# Designing an antibody Fv against a bacterial DUF7684 domain-containing protein

Target sequence: MQLLVPSVLTHYGAPYLGVRPIQMSYAQKVIIHSKSGANNTLEALVEQFISDGVRFVAVAGKDCALIEDIIDEIVVGDGSDNTRFILTSSHPGESLEEVIQFVRIVTQGTGEPQLVEL

Starting Fv, numbered sequentially along each chain: VH: QVQLVQSGAEVKKPGSSVKVSCKASGGTSDNDENGWVRQAPGQGLEWVGSVISLLDMINYARKFQGRVTITADKSSNIAYMELTSLRFEDTAVYYCARALFNKGAASTNKKRRGFDVWGQGTTVTVSS VL: QSALTQPPSASGSPGQSVTISCTGTYNDVIGRYPVSWYQQHAGKVPKLMIFENSKRPSGVPDRFSGSKSGNTASLTVSGLQAEDEADYYCSSYDEHGLVQVFGGGTKLTVL

Here is the predicted structure of the unmutated complex.
């Protein structure tokens, strides 16, 4: 059995930090920081969140309210799968530091928030 | 038809804790939201928090964060609210309420549910 | 102060229409998040009258209607009847769409 080394991956936008054997799943709590707004990669990203067991997603930055709505639509899909559920929030006008502190106290999910940039 | 029956009235001293129960009967779902709403004498309704037991979803109002715990026991169909470090201002009627899950009718946002069914309320009086 | 503002009272005569407003303190909260309305008669438990802005649960008469425009939601009671005398609460979410909030309530009097 190989143990995963627990680490804080809030700086990961890329797969290159550390020498750990497996570093594949998103954290249970994710912050999407939108610099450019929604794009067509969002659906694949959200499906990966669902597959990885992400419990909470906060959205900050450009178009964060719209992006939250799009995420909710992707998660619901056609409404037939009641196991697909991610709790979401949007943070217009808040700094990334404020959002990080907000997500740390959210009880949906455990661990440190992971930052994902769009 | 779903019915909610709550535990009886409580008289507590400041600094103590209270745990109120809410038993559901009828056609419930593990995806139902089990919410708690309180009403101080002569005042309006105030949301305390909620849980959706199937999803292990727990959410609290900011003012109760750190001193409220809401749980639901799936096997017994009983939800609980425990409030610690009681203050005089916590004197209220505490309602359990349930937002019934409606598969396939879910909006794109889980936040569109309303509390369809209410318990009879549990009076909690905090006095010295 | 609640994040949702309601007038403390409203009144009308039997047969008239009365509209109760619910305005978000923060921009776009009402515009973005669903609104529910609850009726509470004196000494009774609350009853859901409107959910998802304008939908009625089974058993709620169609003279109760909900709508919203901008950051203000409205409950309209048409064909006002004596039994409509009660407190009415709007409910929605905070500015992050996460924490549920209630308005302060409106006491509706039937004259």
């Amino acid at each position: 059995m190989q143990l995963l080394v627990p680490s804080v991956l809030t700086h990961y936008g890329a797969p290159y930090l550390g020498v750990r054997p497996i570093q594949m799943s998103y954290a249970q709590k994710v912050i999407i920081h939108s610099k450019s707004g929604a794009n067509n990669t969002l659906e694949a990203l959200v499906e990966q969140f669902i597959s990885d067991g992400v419990r909470f997603v906060a959205v900050a930055g450009k178009d964060c309210a719209l992006i939250e709505d799009i995420i909710d639509e992707i998660v619901v899909g056609d409404g037939s799968d009641n196991t697909r559920f991610i709790l979401t929030s949007s943070h217009p006008g808040e700094s990334l530091e404020e959002v990080i502190q907000f997500v740390r106290i959210v009880t949906q999910g455990t661990g440190e928030p992971q930052l994902v940039e769009l | 038809q779903v019915q909610l029956v709550q535990s009886g009235a409580e008289v507590k001293k400041p600094g103590s804790s209270v745990k109120v129960s809410c038993k559901a009967s009828g056609g419930t779902s593990d995806n139902d939201e089990n919410g708690w709403v309180r009403q101080a004498p002569g005042q309006g309704l105030e949301w305390v928090g909620s849980v959706i037991s199937l999803l292990d979803m727990i959410n609290y109002a900011r003012k109760f964060q750190g001193r409220v715990t809401i749980t639901a026991d799936k096997s017994s169909n009983i939800a609980y609210m425990e409030l610690t470090s009681l203050r005089f201002e916590d004197t209220a009627v505490y309602y359990c309420a349930r937002a019934l899950f409606n598969k396939g009718a879910a909006s794109t946002n889980k936040k569109r549910r309303g509390f369809d069914v209410w318990g009879q309320g549990t009076t909690v009086t905090v006095s010295s | 102060q609640s994040a949702l503002t309601q007038p403390p009272s409203a009144s009308g005569s039997p047969g008239q229409s009365v509209t109760i407003s619910c305005t978000g303190t923060y921009n776009d909260v009402i515009g973005r998040y669903p609104v529910s309305w609850y009726q509470q008669h004196a000494g009774k438990v609350p009853k859901l009258m409107i959910f998802e802005n304008s939908k009625r649960p089974s058993g709620v008469p169609d003279r109760f209607s909900g709508s919203k425009s901008g950051n203000t939601a409205s409950l309209t009671v048409s064909g006002l009847q004596a039994e409509d005398e009660a407190d009415y609460y709007c409910s929605s979410y905070d500015e992050h769409g996460l924490v549920q909030v209630f308005g302060g309530g409106t006491k509706l009097t039937v004259l």

All structures and binding effects described here are computed predictions, not measurements.

## CDR-L1 and the heavy-chain loops

What does VL Arg32→Gln do to the starting design, the first reference?

Result: It is predicted to weaken binding. The arginine forms salt bridges with target Glu68 and Asp69 and hydrogen bonds with Ser90 and the Ala65 backbone. The mutant has no reliable pose, but a shorter, neutral side chain plausibly suits this acidic patch less well.

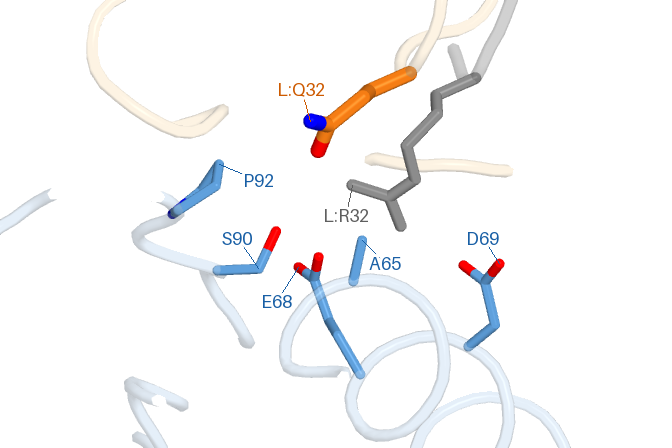
VL Arg32→Gln near target Ala65, Glu68, Asp69 and Ser90, with the old side chain gray, the new one orange and target residues blue. Only one of the repeated predictions is pictured each time, with dashes for its possible hydrogen bonds; the discussion ignores those that don't recur across predictions.

How does VH Leu54→Ile in CDR-H2 compare?

Result: Predicted binding is about the same, and the reference stays. Neither isomer holds a steady contact with the target, which may explain the tolerance.

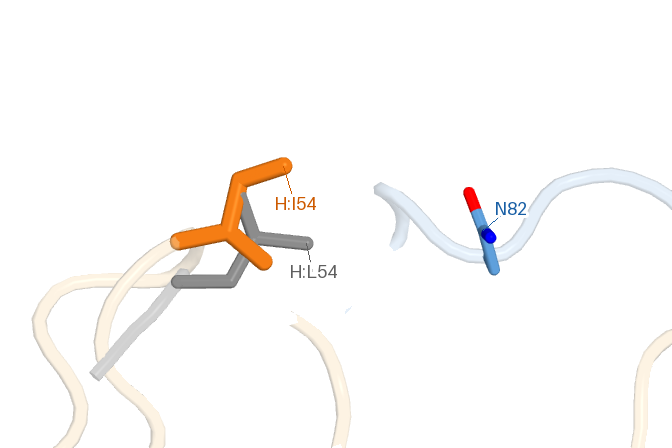
VH Leu54→Ile near target Asn82.

What follows from VH Ala106→Asp in CDR-H3?

Result: This mutant is predicted to bind more tightly and becomes the reference. Alanine only grazes target Val76, and aspartate has no steady partner, so any benefit seems indirect. VH Arg112 gains a salt bridge to target Glu73, and VL Tyr33 now packs against target Glu68. However, VH Lys110 and VL Arg32 lose their bridges to target Asp72 and Glu68, respectively.

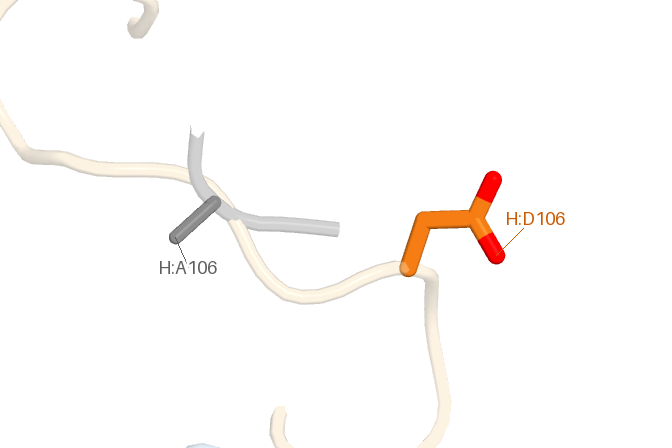
VH Ala106→Asp, with the old binder laid onto the new pose.

What is the effect of VH Asn31→Ala in CDR-H1?

Result: The swap is predicted to weaken binding and is dropped. Asparagine rests against target Asn82, which alanine scarcely reaches. The methyl group is probably too small for this polar loop.

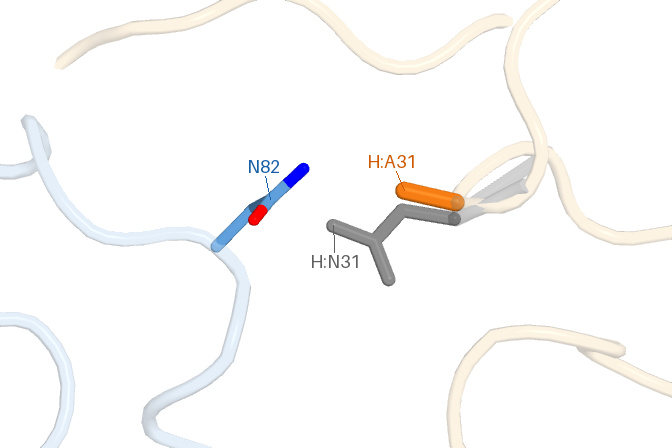
VH Asn31→Ala near target Asn82, with the old binder laid onto the new pose.

How does VL Tyr33→Met in CDR-L1 fare?

Result: The mutant is predicted to bind far more weakly. Tyrosine packs against target Glu68 and hydrogen-bonds to both Glu68 and Ser90. Methionine yields no dependable pose, perhaps because it lacks the ring and hydroxyl that link those residues.

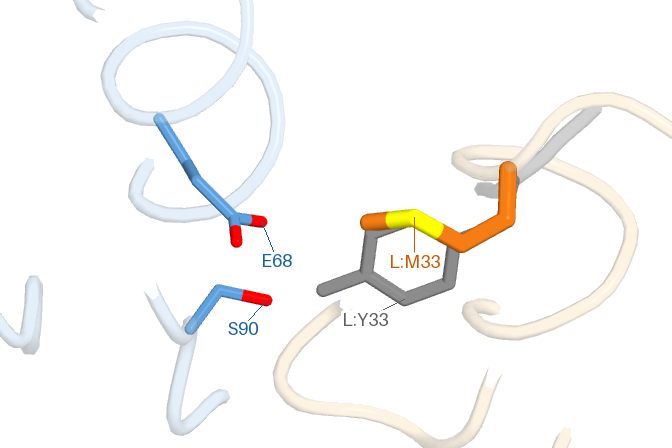
VL Tyr33→Met near target Glu68 and Ser90, with the mutant laid onto the earlier pose.

What happens with VH Asn31→Lys?

Result: Predicted binding hardly changes, so asparagine stays. Lysine keeps the packing against target Asn82 and adds hydrogen bonds to it and to the Gly79 and Asp81 backbones, while VH Leu55 loses contact with target Thr83. Taken with alanine, this suggests that a polar side chain reaching the loop is enough.

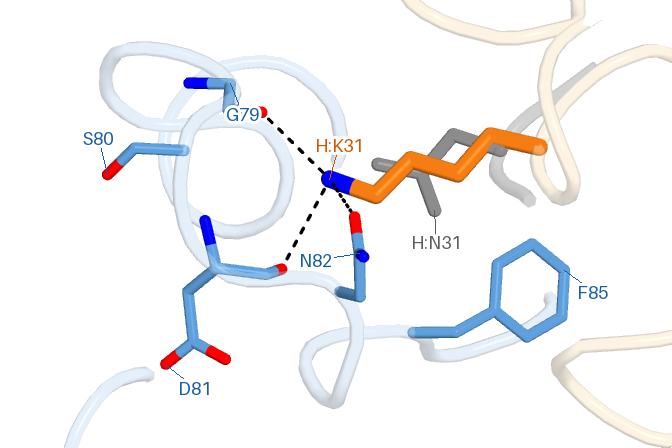
VH Asn31→Lys near target Gly79, Asp81 and Asn82.

## CDR-L3 and CDR-H3 near target Leu87

What does VL Leu98→Val in CDR-L3 do?

Result: Binding is predicted to weaken, and leucine stays. It nestles against target Phe56, Leu87 and Phe102, whereas valine touches Phe56 and Ser89. The shorter side chain probably underfills this hydrophobic patch. VH Lys111 also loses its hydrogen bonds to target Thr88.

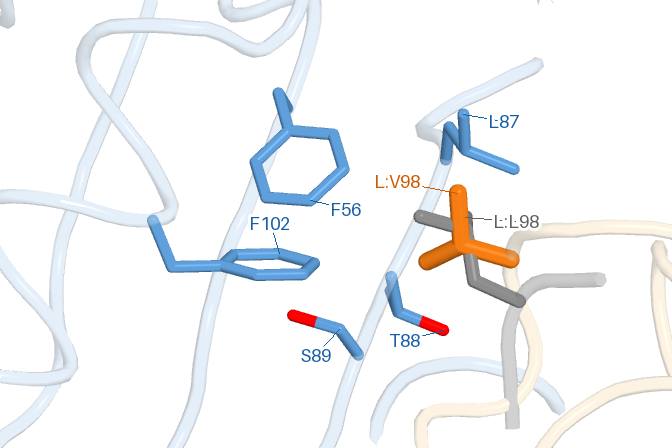
VL Leu98→Val near target Phe56, Leu87, Ser89 and Phe102.

How does VH Lys110→Arg in CDR-H3 compare?

Result: The swap is predicted to strengthen binding and joins the reference. Lysine brushes target Leu87, and arginine brushes both Leu87 and Phe85, too little to explain the gain. New packing elsewhere may contribute: VH Thr108 meets target Val76, and VL Leu98 meets target Ser89.

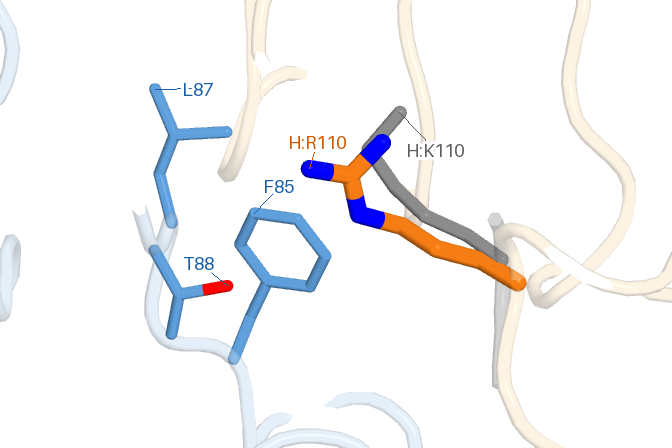
VH Lys110→Arg near target Phe85 and Leu87.

What does VL Leu98→Val do on this new reference?

Result: Again the mutant is predicted to bind more weakly. Valine keeps target Phe56 and Phe102 but gives up Leu87 and Ser89. Both valine mutants miss Leu87, suggesting that leucine's reach matters.

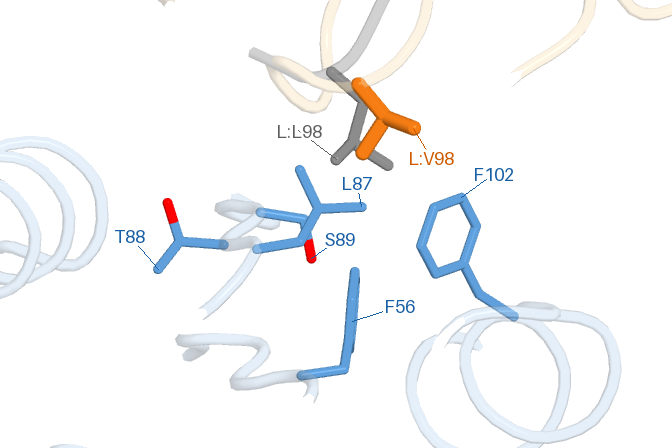
VL Leu98→Val near target Phe56, Leu87, Ser89 and Phe102.

And VL Leu98→Phe?

Result: This swap is predicted to weaken binding greatly and is discarded. The ring keeps target Phe56, Leu87 and Phe102, trading Ser89 for Val106. Those contacts alone do not explain the drop. Since smaller and larger residues both fare worse, the patch probably favors leucine's particular shape.

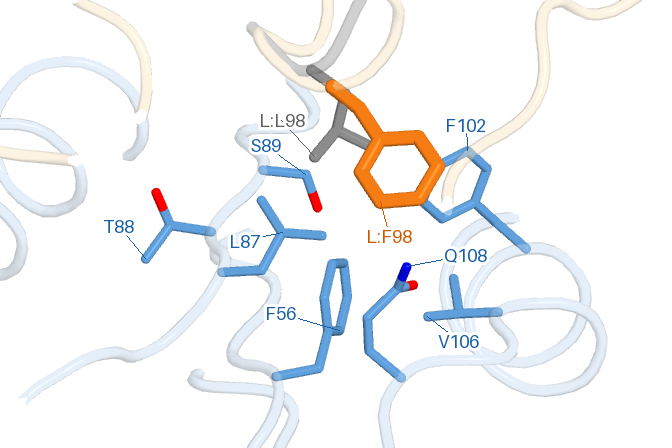
VL Leu98→Phe near target Phe56, Leu87, Phe102 and Val106.

## Around target Ser90, Phe85 and Gly79

What is the effect of VL Arg32→Asp?

Result: Much weaker binding is predicted. In this reference, arginine makes no salt bridges, but packs against target Ala65 and Pro92 and hydrogen-bonds to Ser90. The mutant gives no trustworthy pose. Like glutamine, aspartate lacks arginine's length and positive charge, and the target's nearby acids may also repel it.

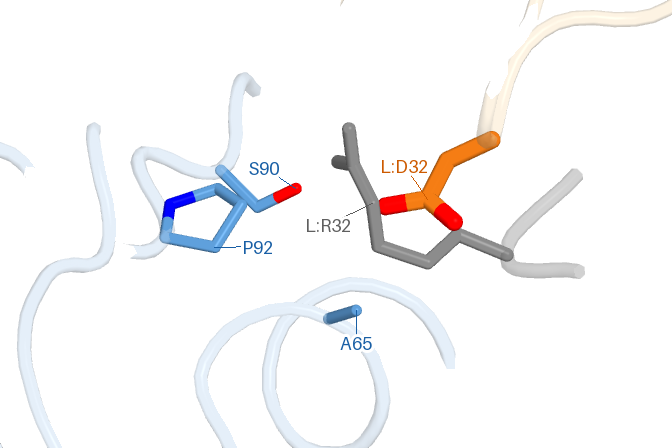
VL Arg32→Asp near target Ala65, Ser90 and Pro92.

How does VH Met57→Leu in CDR-H2 fare?

Result: The mutant is predicted to bind more tightly and takes over as the reference. Methionine packs against target Phe85 and Leu87, while leucine only skims Phe85 and Gln108. Meanwhile VH Ile58 settles against target Phe85, and VH Phe101 against target Asp78. The branched side chain may help by letting other residues seat better.

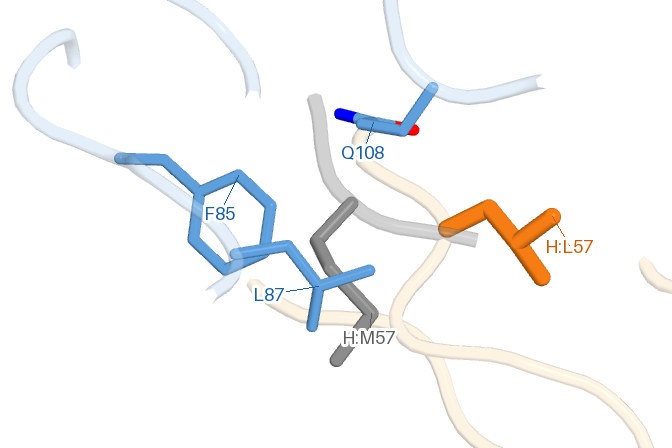
VH Met57→Leu near target Phe85, Leu87 and Gln108.

What does VH Asn31→Ala do in this setting?

Result: It is predicted to weaken binding sharply. Asparagine now packs against target Gly79 and hydrogen-bonds to its backbone, while alanine just grazes Asn82. The pose shifts, and VH Asp30 loses its hold on target Asn82. This again suggests that the loop needs a polar partner.

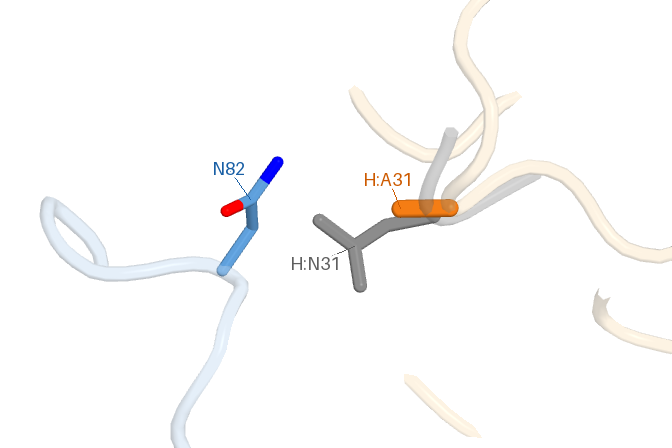
VH Asn31→Ala near target Asn82, with the old binder laid onto the new pose.

What follows from VL Asp94→Gly in CDR-L3?

Result: The mutant is predicted to bind far more weakly, although neither residue contacts the target steadily. The pose moves, breaking the hydrogen bonds from VH Asp30 and Asn31 to the target. Glycine may loosen CDR-L3, but the contacts cannot establish that.

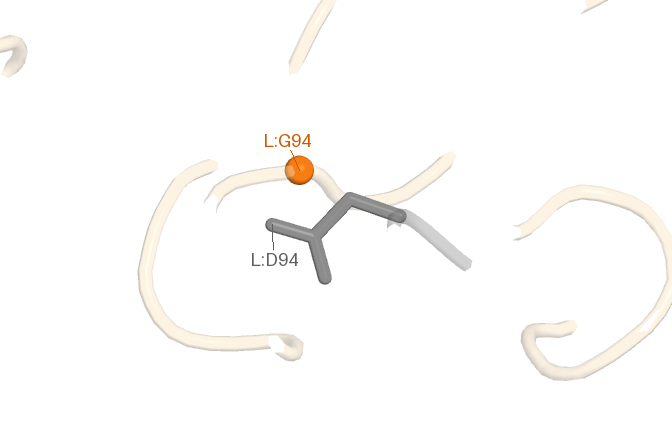
Close-up of VL Asp94→Gly.

What happens with VH Phe101→Leu in CDR-H3?

Result: Predicted binding weakens greatly, and the reference stands. Phenylalanine lies against target Val76, Asp78 and Gly79, whereas leucine makes only glancing contact with Asn82. The pose shifts and the CDR-H1 hydrogen bonds to target Gly79 and the Asp30 bond to target Asn82 are lost, though VH Asn31 finds the Asn82 backbone. A broad, flat ring probably covers this stretch better.

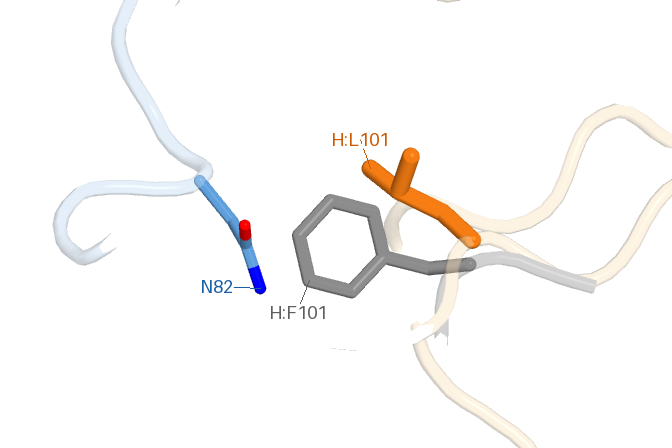
VH Phe101→Leu near target Asn82, with the old binder laid onto the new pose.

## The assembled interface

The best design carries VH Met57→Leu + Ala106→Asp + Lys110→Arg. It is predicted to bind far more tightly than the start, with moderate confidence in the modelled interface.

Final sequence: VH: QVQLVQSGAEVKKPGSSVKVSCKASGGTSDNDENGWVRQAPGQGLEWVGSVISLLDLINYARKFQGRVTITADKSSNIAYMELTSLRFEDTAVYYCARALFNKGADSTNRKRRGFDVWGQGTTVTVSS VL: QSALTQPPSASGSPGQSVTISCTGTYNDVIGRYPVSWYQQHAGKVPKLMIFENSKRPSGVPDRFSGSKSGNTASLTVSGLQAEDEADYYCSSYDEHGLVQVFGGGTKLTVL

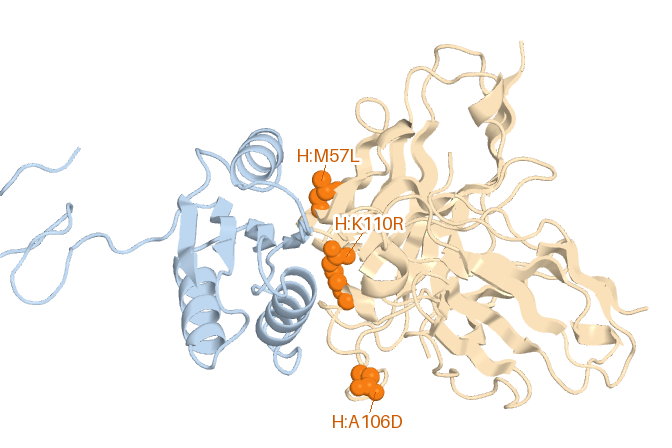
The final complex, with the target pale blue, the binder pale orange and the changed side chains as orange spheres.

## What this target wants

At the target's acidic helix, the predictions favor positive and hydrogen-bonding partners. VH Lys111 pairs with target Glu68 and Asp72, and VH Arg112 with target Asp69, though neither was swapped. Nearby, VL Arg32 and Tyr33 are preferred over every replacement tried.

The target patch of Phe56, Leu87 and Phe102 favors a medium-sized aliphatic residue, VL Leu98. Beside it, the untested VL His96 hydrogen-bonds to target Ser90, His91 and Glu94. The target stretch from Val76 to Asn82 favors an aromatic ring at VH 101 and a polar side chain at VH 31, while VH Ile52 and Ile58 cover target Phe85.

The predictions argue against glutamine or aspartate at VL 32, methionine at VL 33, glycine at VL 94, resizing VL 98, and shrinking VH 31 or 101. They favor VH Leu57, Asp106 and Arg110, which touch the target little or not at all and probably work by adjusting the surrounding contacts.